# Fitting an antibody Fv to a Planococcus antarcticus glutaredoxin domain

The most distinctive residue of this site is a lysine, sitting on a helix directly after the cysteine-glycine-proline-cysteine motif. The target is a glutaredoxin domain-containing protein from Planococcus antarcticus, and the binder is an antibody Fv. All the structures and binding effects here are computational predictions, not measurements.

Target sequence: MKISVYTQTGCGPCKLFKMWLRVEEILYEEKNISENKDYLEEFLAFKAKGVPFTLIEEEGHQTQYVGATSTLKNELRRRKEAKQPKL

Starting Fv: VH: EVQLVESGGGLVQPGGSLRLSCAASGFEFVVAISHWVRQAPGKGLEWIGEIDIDEGKTNVHEKFKDRFTISVDKAKNSAYLQMNSLRAEDTAVYYCTRTYWGFDIPYEFEVWGQGTLVTVSS VL: DIQLTQSPSSLSASVGDRVTITCRASESIYYDISGKLQWYQQKPGKAPKLLIYAASRLQSGVPSRFSGSGSGTDFTLTISSLQPEDFATYYCQQSLLYSTFGQGTKLEIK

The two are predicted to dock like this:
């Protein structure tokens, strides 16, 4: 499972979501669109409404989320638990 | 109660410098971003820039980068706007504002100061 | 830079009227700015007050007669039944990458 999070400088919700990901021990790659034109071009190509914008890539499937919603957080927990069959 | 108080405004001659302060009180949030916004007399709002209070990272509008610098003193819970090479067109009320976020807060919490007047005049 | 144009620049209305103000991004390399679009109210001599964020979400403590709508680069602030205290100037703002304000819409009572 590969998780990419598009962010921008000055994004409070992005900072909170990154902190949440670290607390949950979920590995991710941050793509800051303020700091890298290639990330900005990728972000624009998705026609995303804003940041944070999350891509989950797993087994040839890609799922997109706008914002750090409870739907996204619940899905990330579900996928994490599915990879840990005995806790 | 969260409050922001701007200070440091006043009369300054063209070419002069001025440092505005924004002191915050009543703070207990996880993430805070401060902004500076100005409003010339009878005109609209103009965004100057922002600073991440914790990390000190800034984003200043290209129009102002050469003359204006934003900084923070995290220990004093204060943000600053350093204005150099002032011109008559910089005459405005200068506001500081902060947006706060926390894990247990279901909305963006935003606070504005009352503003401080800067007058650039001979 | 994204430039925001509000329409109208000013209007007069009566108490009880439905008022609609539009905000349009005129330089749009972005397909949709709704996630970073805010509306503000400002009364004379006062700091601006946040009404709406993320294009349509009502800020805490703001009366339900205020609503925001739109997507892409075209947005609307609506006051469903104008009250005397709504006499103010209204601004849209976007904060994707950097922030810009619309030029403002002055709402006057007839």
């Amino acid at each position: 499972m590969k998780i990419s999070v598009y962010t921008q400088t000055g994004c409070g919700p992005c900072k909170l979501f990154k902190m949440w990901l670290r607390v949950e021990e979920i590995l991710y790659e941050e793509k800051n669109i303020s700091e890298n034109k290639d990330y900005l071009e990728e972000f624009l190509a998705f026609k995303a409404k804003g940041v944070p914008f999350t891509l989950i890539e797993e087994e040839g499937h890609q799922t997109q989320y706008v914002g750090a919603t409870s739907t996204l957080k619940n899905e990330l927990r579900r996928r994490k638990e599915a990879k840990q069959p005995k806790l | 109660e969260v409050q922001l108080v701007e200070s440091g405004g006043g009369l300054v001659q063209p070419g002069g410098s001025l440092r505005l302060s924004c002191a915050a009180s009543g703070f207990e949030f996880v993430v805070a971003i401060s902004h500076w916004v100005r409003q010339a007399p009878g005109k609209g709002l103009e965004w100057i820039g922002e600073i991440d209070i914790d990390e000190g990272k800034t984003n200043v509008h290209e129009k102002f980068k050469d003359r204006f610098t934003i900084s923070v003193d995290k220990a004093k819970n204060s943000a600053y706007l350093q204005m150099n090479s002032l011109r008559a067109e910089d005459t405005a009320v200068y506001y500081c504002t902060r947006t706060y976020w926390g894990f247990d807060i279901p909305y963006e919490f935003e606070v504005w100061g009352q503003g401080t007047l800067v007058t650039v005049s001979s | 830079d994204i430039q925001l144009t509000q329409s109208p620049s000013s209007l007069s209305a009566s108490v009880g009227d439905r008022v609609t103000i539009t905000c349009r991004a005129s330089e749009s390399i972005y397909y949709d700015i709704s996630g970073k679009l805010q509306w503000y109210q400002q009364k004379p001599g006062k700091a601006p007050k946040l009404l709406i964020y993320a294009a349509s979400r009502l800020q805490s403590g703001v009366p339900s007669r205020f609503s925001g709508s739109g997507s892409g680069t075209d947005f609307t602030l609506t006051i469903s039944s104008l009250q005397p205290e709504d006499f103010a100037t209204y601004y849209c703002q976007q904060s994707l990458l950097y922030s810009t304000f619309g030029q403002g819409t002055k709402l006057e009572i007839k």

Heavy and light chain residues carry the prefixes H: and L:, and target residues have none. Numbering runs sequentially along each chain, not by an antibody scheme.

At the start, the heavy chain covers the helix bearing that lysine, K15, along with L16 and M19. The light chain reaches Q8, I33, the helix carrying L40, F43 and L44, and the loop around K49. Each candidate is built on the best design so far and compared with it.

## The light chain at F43 and the V51 loop

The first candidate is H:V30E+L:L96F, and it is predicted to boost binding. In CDR-L3, the leucine at L:96 touches F43, whereas phenylalanine also reaches I33, plausibly covering that hydrophobic patch better. In CDR-H1, the glutamate keeps the valine's contact with M19 but gives up L16, as does H:W101. The ring looks the likelier source of the gain, though neither edit is tested alone. Both carry forward.

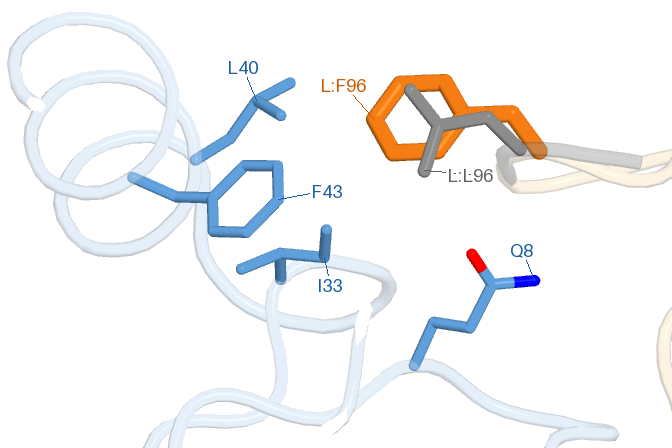
L:L96F beside Q8, I33, L40 and F43, with the old side chain gray, the new one orange and target residues blue. In every panel, a dashed line is a polar contact in that particular model; the text goes by what most predictions agree on, which may be fewer bonds.

In silico, L:Y30I+L:K36Y should raise affinity. Both positions are in CDR-L1. The lysine at L:36 only grazes Q8, C11 and V51, while tyrosine lies against G50 and hydrogen bonds to the V51 backbone. Glycine leaves room for a flat ring, so this may explain the gain. L:I30 makes only glancing contacts where its tyrosine rested on L44, but L:I29 picks up L44 and H:W101 regains L16. This pair is kept too.

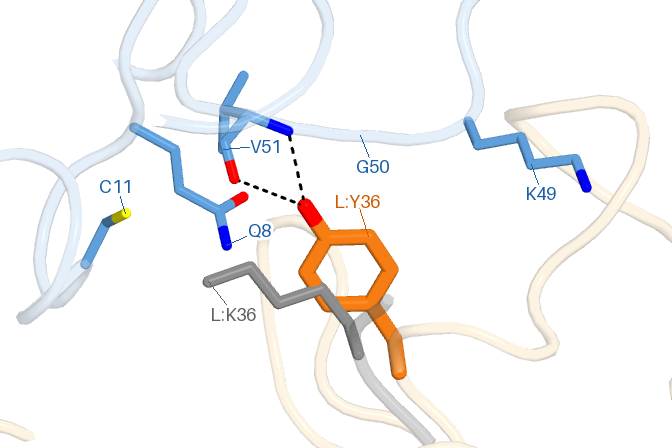
L:K36Y with Q8, C11, K49, G50 and V51.

## The heavy chain along the K15 helix

With H:V31D+H:F103E, predicted binding is sharply reduced. H:V31 nestles against K15, L16 and M19, and H:F103 in CDR-H3 covers L16 and M19. The aspartate merely brushes K15 and M19, and the glutamate makes no lasting contact. H:E55 also shifts its salt bridge from K15 to K18. Despite the lysines nearby, this face is largely greasy, and carboxylates probably lose their water here for little return. The edits are dropped.

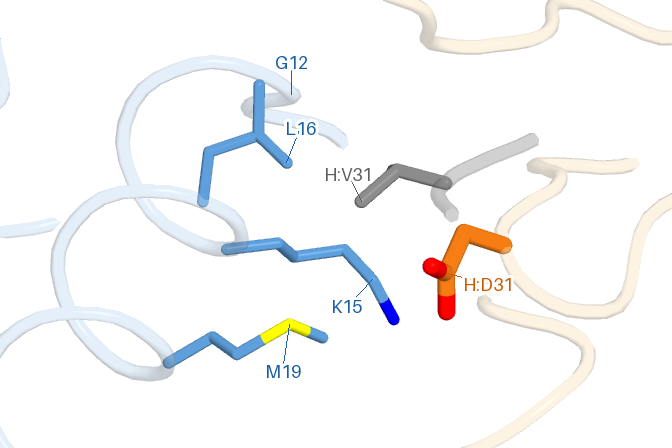
H:V31D with G12, K15, L16 and M19.

After H:I33F+L:I33L, the binder is expected to stay about level with the best design so far. The isoleucine at H:33 contacts G10, and phenylalanine extends that to C11 and K15. L:33 has no stable contact with either side chain. The ring fits without an evident benefit, and neither edit is kept.

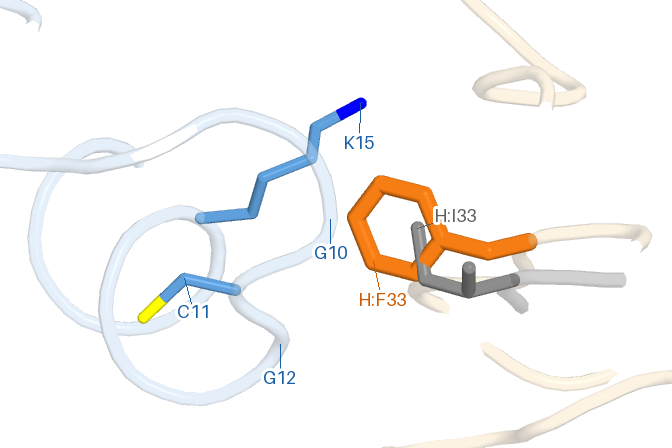
H:I33F with G10, C11, G12 and K15.

Swapped in next, H:I33F+L:Y31F leaves modelled binding about the same. H:F33 now spans G10, C11, G12 and K15, while L:F31 leans on K47 just as the tyrosine does, suggesting that the hydroxyl adds little. Touching more of the target again brings no clear gain, so the best design so far stands.

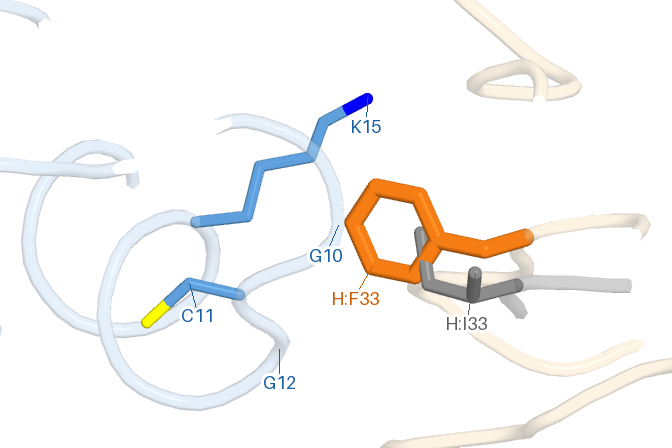
H:I33F in this second pairing, with G10, C11, G12 and K15.

In silico, H:W101R+L:F96T should lower affinity severely. The tryptophan covers G12, P13 and L16 at the start of the helix, and L:F96 covers I33 and F43. The variant has no reliably placed complex, so there are no new contacts to read. Losing a large aromatic surface from each chain is a plausible cause, but the blame cannot be divided. The pair is discarded.

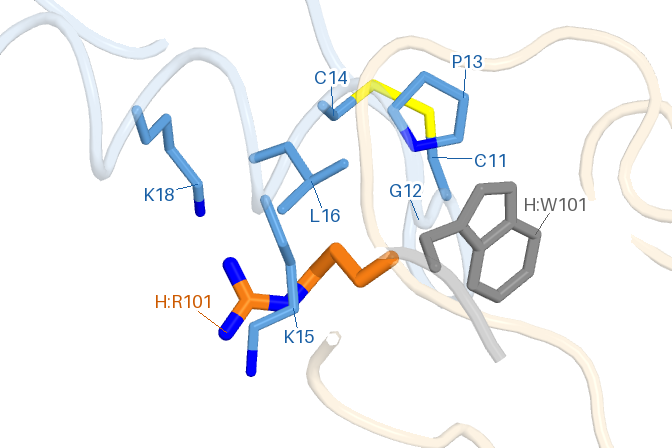
H:W101R overlaid on the earlier design's pose, near G12, P13, K15 and L16.

Following H:V31K+L:D32N, computed binding is much weaker. The lysine holds none of the valine's contacts, and its neighbours suffer: H:F103 loses L16 and H:W101 loses P13. L:32 skims K49 both before and after, which makes H:31 the stronger suspect. Since either charge there accompanies a large loss, a compact nonpolar side chain seems the better match. Neither edit survives.

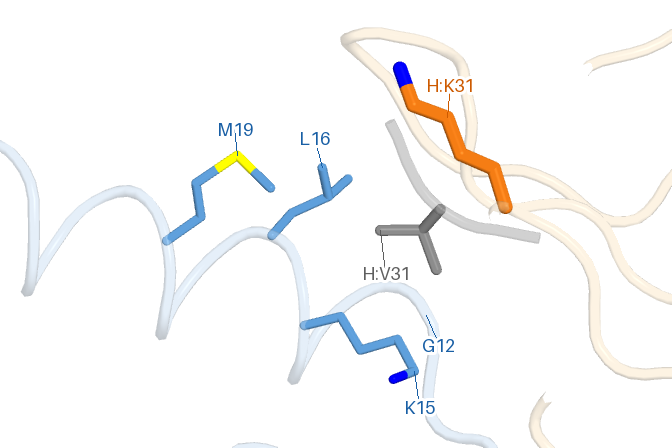
H:V31K with G12, K15, L16 and M19.

After H:E30I+H:E55D, the models show rough parity in affinity. Isoleucine adds L16 to the M19 contact at H:30, although H:F103 lets go of M19. In CDR-H2, the shorter aspartate preserves the salt bridge to K15. Both positions appear to allow some latitude, but the edits are not adopted.

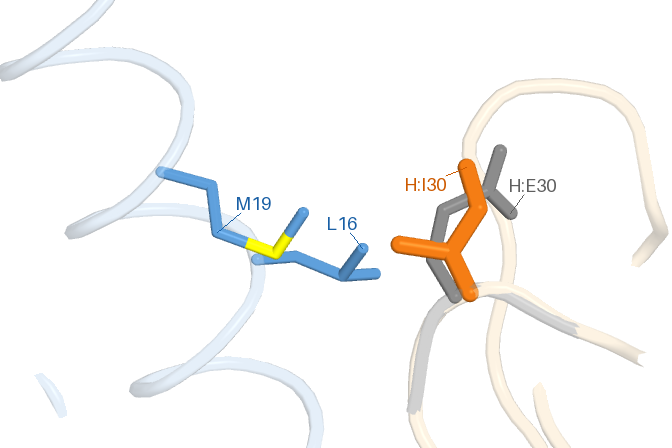
H:E30I with L16 and M19.

## CDR-L3, CDR-H2 and their neighbours

Introducing L:Y31Q+L:F96D is predicted to impair binding badly. Glutamine loses the tyrosine's contact with K47, and aspartate abandons I33 and F43 for a faint touch on Q8. The salt bridge between H:E55 and K15 goes as well. Small or flexible polar groups probably cannot replace rings lying on hydrocarbon surfaces. The best design so far is unchanged.

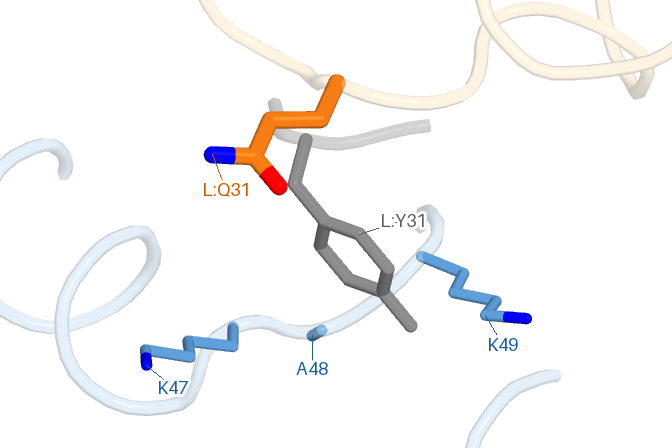
L:Y31Q with K47, A48 and K49.

In silico, H:V31D+H:D52Y should cut affinity steeply. H:D52 normally sits against K15 and forms a salt bridge with it, right beside H:V31. No dependable pose emerges for the variant. Tyrosine removes the charge and adds bulk, which could hurt, but H:V31D has already appeared in a large loss and might account for this one. Both are left behind.

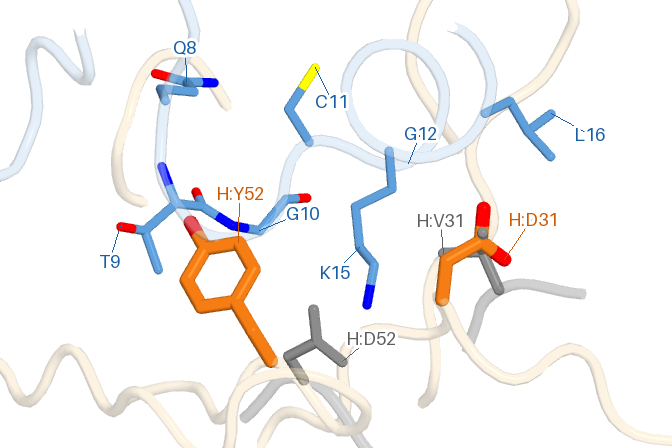
H:V31D+H:D52Y overlaid on the earlier design's pose, near G10, G12, K15 and L16.

With H:D52N+L:F96W, expected binding is greatly reduced. Again the complex cannot be placed with confidence. Asparagine keeps the shape of H:D52 without its charge, while tryptophan may be too bulky for the space by I33 and F43. Those are inferences from chemistry alone, and the candidate is set aside.

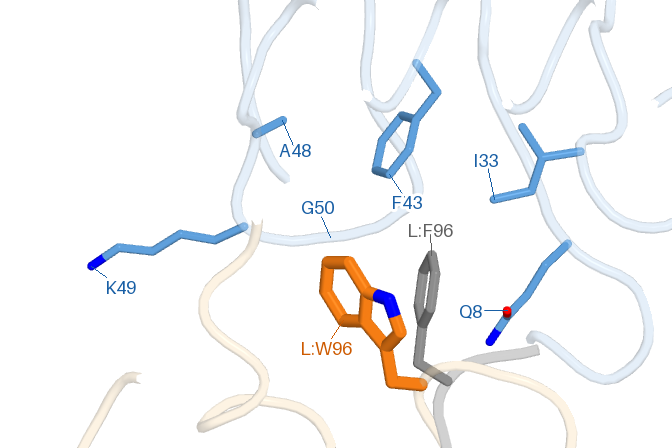
L:F96W overlaid on the earlier design's pose, near Q8, I33, F43 and K49.

After L:F96Q+L:L97Y, the binder shows a large predicted loss in affinity. The original pair covers I33, L40 and F43, with a backbone hydrogen bond from L:L97 to Q8. The variant docks differently: L:Q96 touches P13 and makes a backbone hydrogen bond with G12, while L:Y97 meets G10. These contacts apparently do not make up for leaving the hydrophobic patch, and the edits are not kept.

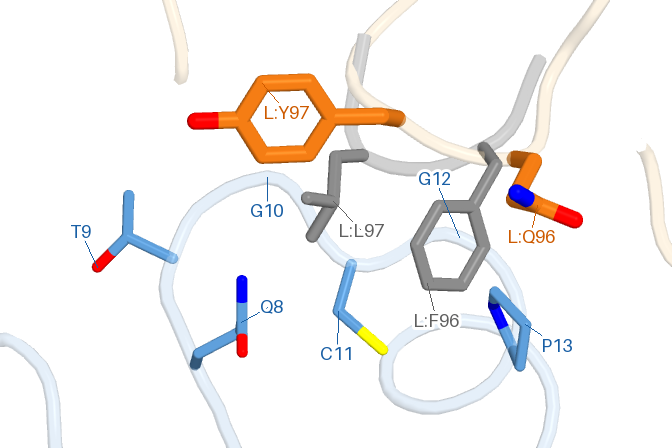
L:F96Q+L:L97Y with the old binder overlaid on the new pose, near Q8, G10, G12 and P13.

Swapping in H:G102I+L:L97A strongly impairs modelled binding. Alanine loses I33, L40 and the bond to Q8, and only just reaches G10. H:G102 grazes L16, but isoleucine finds no stable partner. The pose shifts, pulling H:F103 off L16 and L:Y31 off K47. The leucine may act as an anchor, or CDR-H3 may need glycine's flexibility; this candidate cannot say which. Both original residues stay.

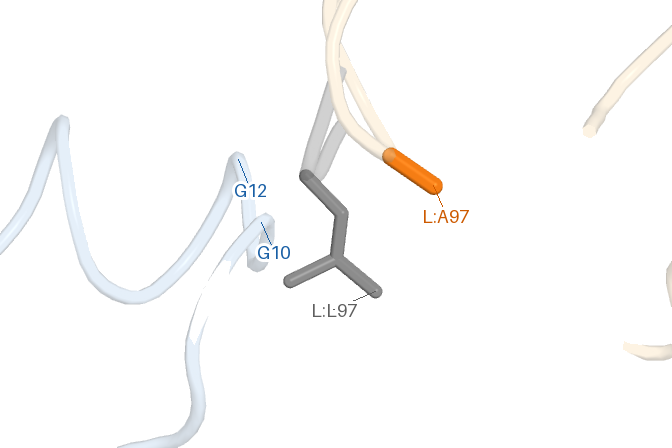
L:L97A with the old binder overlaid on the new pose, near G10 and G12.

In silico, H:E55V+L:F96K should lower affinity by a wide margin. No trustworthy pose is found. Valine cannot form the glutamate's salt bridge with K15, and lysine would bring a charge to the I33 and F43 patch, not far from K49. Either could be costly, and neither is carried forward.

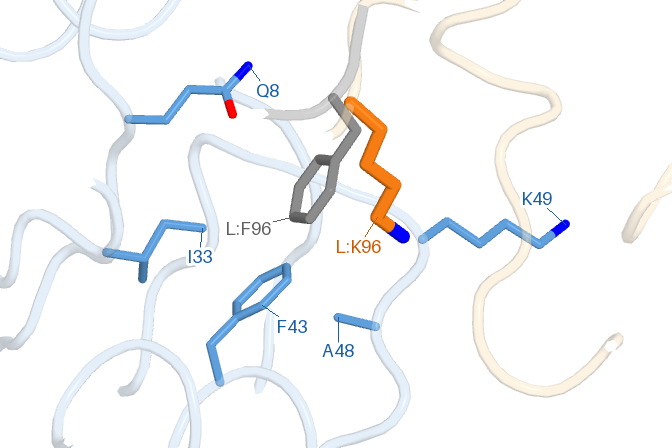
L:F96K overlaid on the earlier design's pose, near Q8, I33, F43 and K49.

Following H:D52N+L:Y36H, predicted binding is reduced. H:N52 loses the salt bridge and scarcely touches K15. The shorter histidine still lies on G50 but lacks the hydrogen bond to V51. Each edit removes a polar interaction, so both may contribute. H:D52N allows a pose here, which suggests that L:F96W had a part in the larger loss earlier. This pair is also dropped.

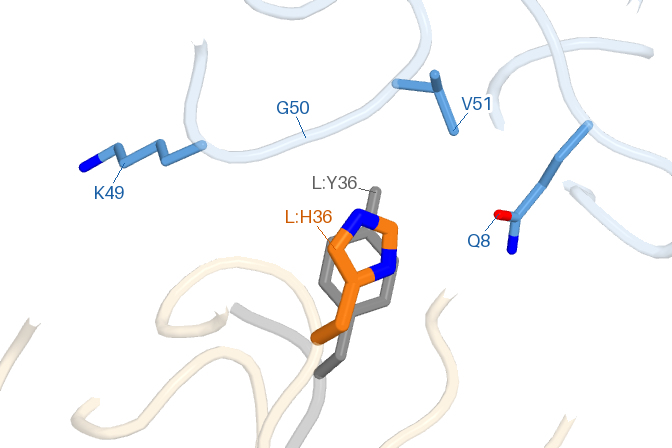
L:Y36H with Q8, K49, G50 and V51.

## CDR-L1 and the rings at the interface

After L:I30G+L:Y31F, the binder shows a computed gain in affinity. Glycine gives up the isoleucine's marginal contacts, and L:I29 loses L44. However, L:F31 now settles against F43, L44 and K49 instead of K47. The same L:Y31F edit stayed on K47 when L:30 was isoleucine, so glycine probably supplies the room or backbone freedom that lets the ring reach the hydrophobic surface. Both edits enter the best design so far.

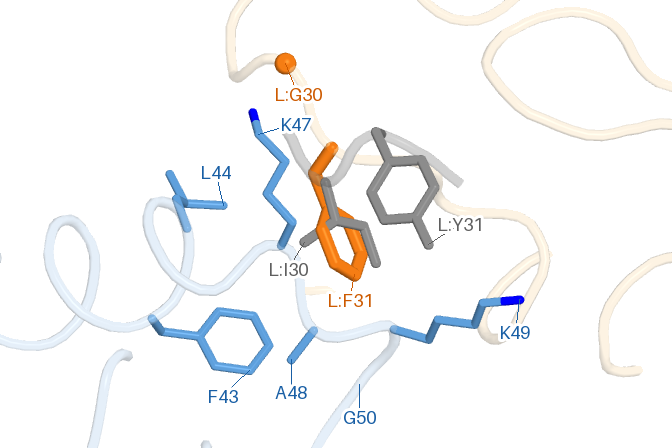
L:I30G+L:Y31F with F43, L44, K47 and K49.

Swapped into that design, H:F103H+L:Y36I is predicted to weaken binding greatly. Histidine keeps the contacts with L16 and M19, though it is a more polar partner for them. Isoleucine loses both G50 and the V51 hydrogen bond, and a new contact between L:D32 and K49 evidently does not compensate. The visible damage is mostly at L:36, but the histidine may share the blame. The edits are discarded.

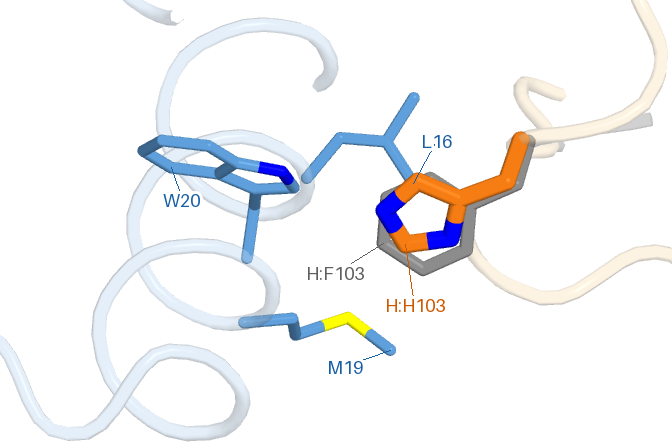
H:F103H with L16, M19 and W20.

## What the target wants

The best design overall is the one produced by L:I30G+L:Y31F. Relative to the start it carries H:V30E+L:Y30G+L:Y31F+L:K36Y+L:L96F, and it is predicted to bind far better, with a confidently modelled interface.

Final Fv: VH: EVQLVESGGGLVQPGGSLRLSCAASGFEFEVAISHWVRQAPGKGLEWIGEIDIDEGKTNVHEKFKDRFTISVDKAKNSAYLQMNSLRAEDTAVYYCTRTYWGFDIPYEFEVWGQGTLVTVSS VL: DIQLTQSPSSLSASVGDRVTITCRASESIGFDISGYLQWYQQKPGKAPKLLIYAASRLQSGVPSRFSGSGSGTDFTLTISSLQPEDFATYYCQQSFLYSTFGQGTKLEIK

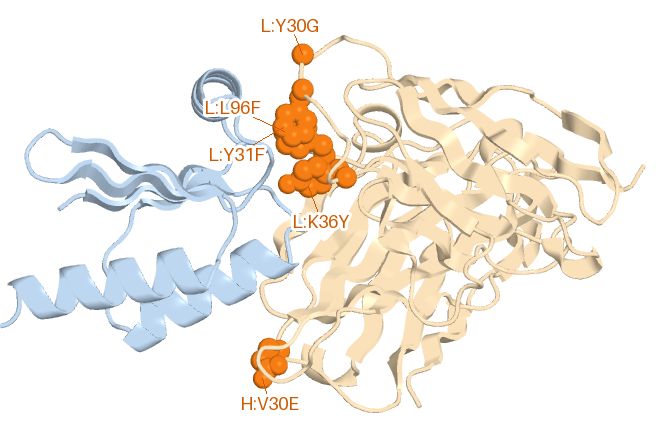
The whole final complex, with the target pale blue, the binder pale orange and side chains that differ from the start as orange spheres.

Along the K15 helix, the predictions favor nonpolar cover with acids alongside. That means a compact H:V31, H:W101 over G12, P13 and L16, and H:F103 over L16 and M19. K15 is best met by the carboxylates of CDR-H2: in the final model H:D52 and H:D54 form the salt bridges, with H:E55 in contact. H:K57 pairs with E35 nearby, though no candidate tests it.

On the light chain, they favor L:F96 and L:L97 against the I33, L40 and F43 patch, with the CDR-L3 backbone hydrogen bonded to Q8. L:F31 extends that cover to L44 when glycine precedes it. Tyrosine suits L:36, where it can both lie on G50 and reach the V51 backbone.

H:30 and H:33 look tolerant, and extra contact there brings no clear predicted gain. Bearing in mind that every edit comes paired, the predictions argue against charge at H:31, polar or larger side chains at L:96, replacing L:L97 or L:Y36, removing the acids facing K15, and trading the CDR-H3 aromatics for polar residues.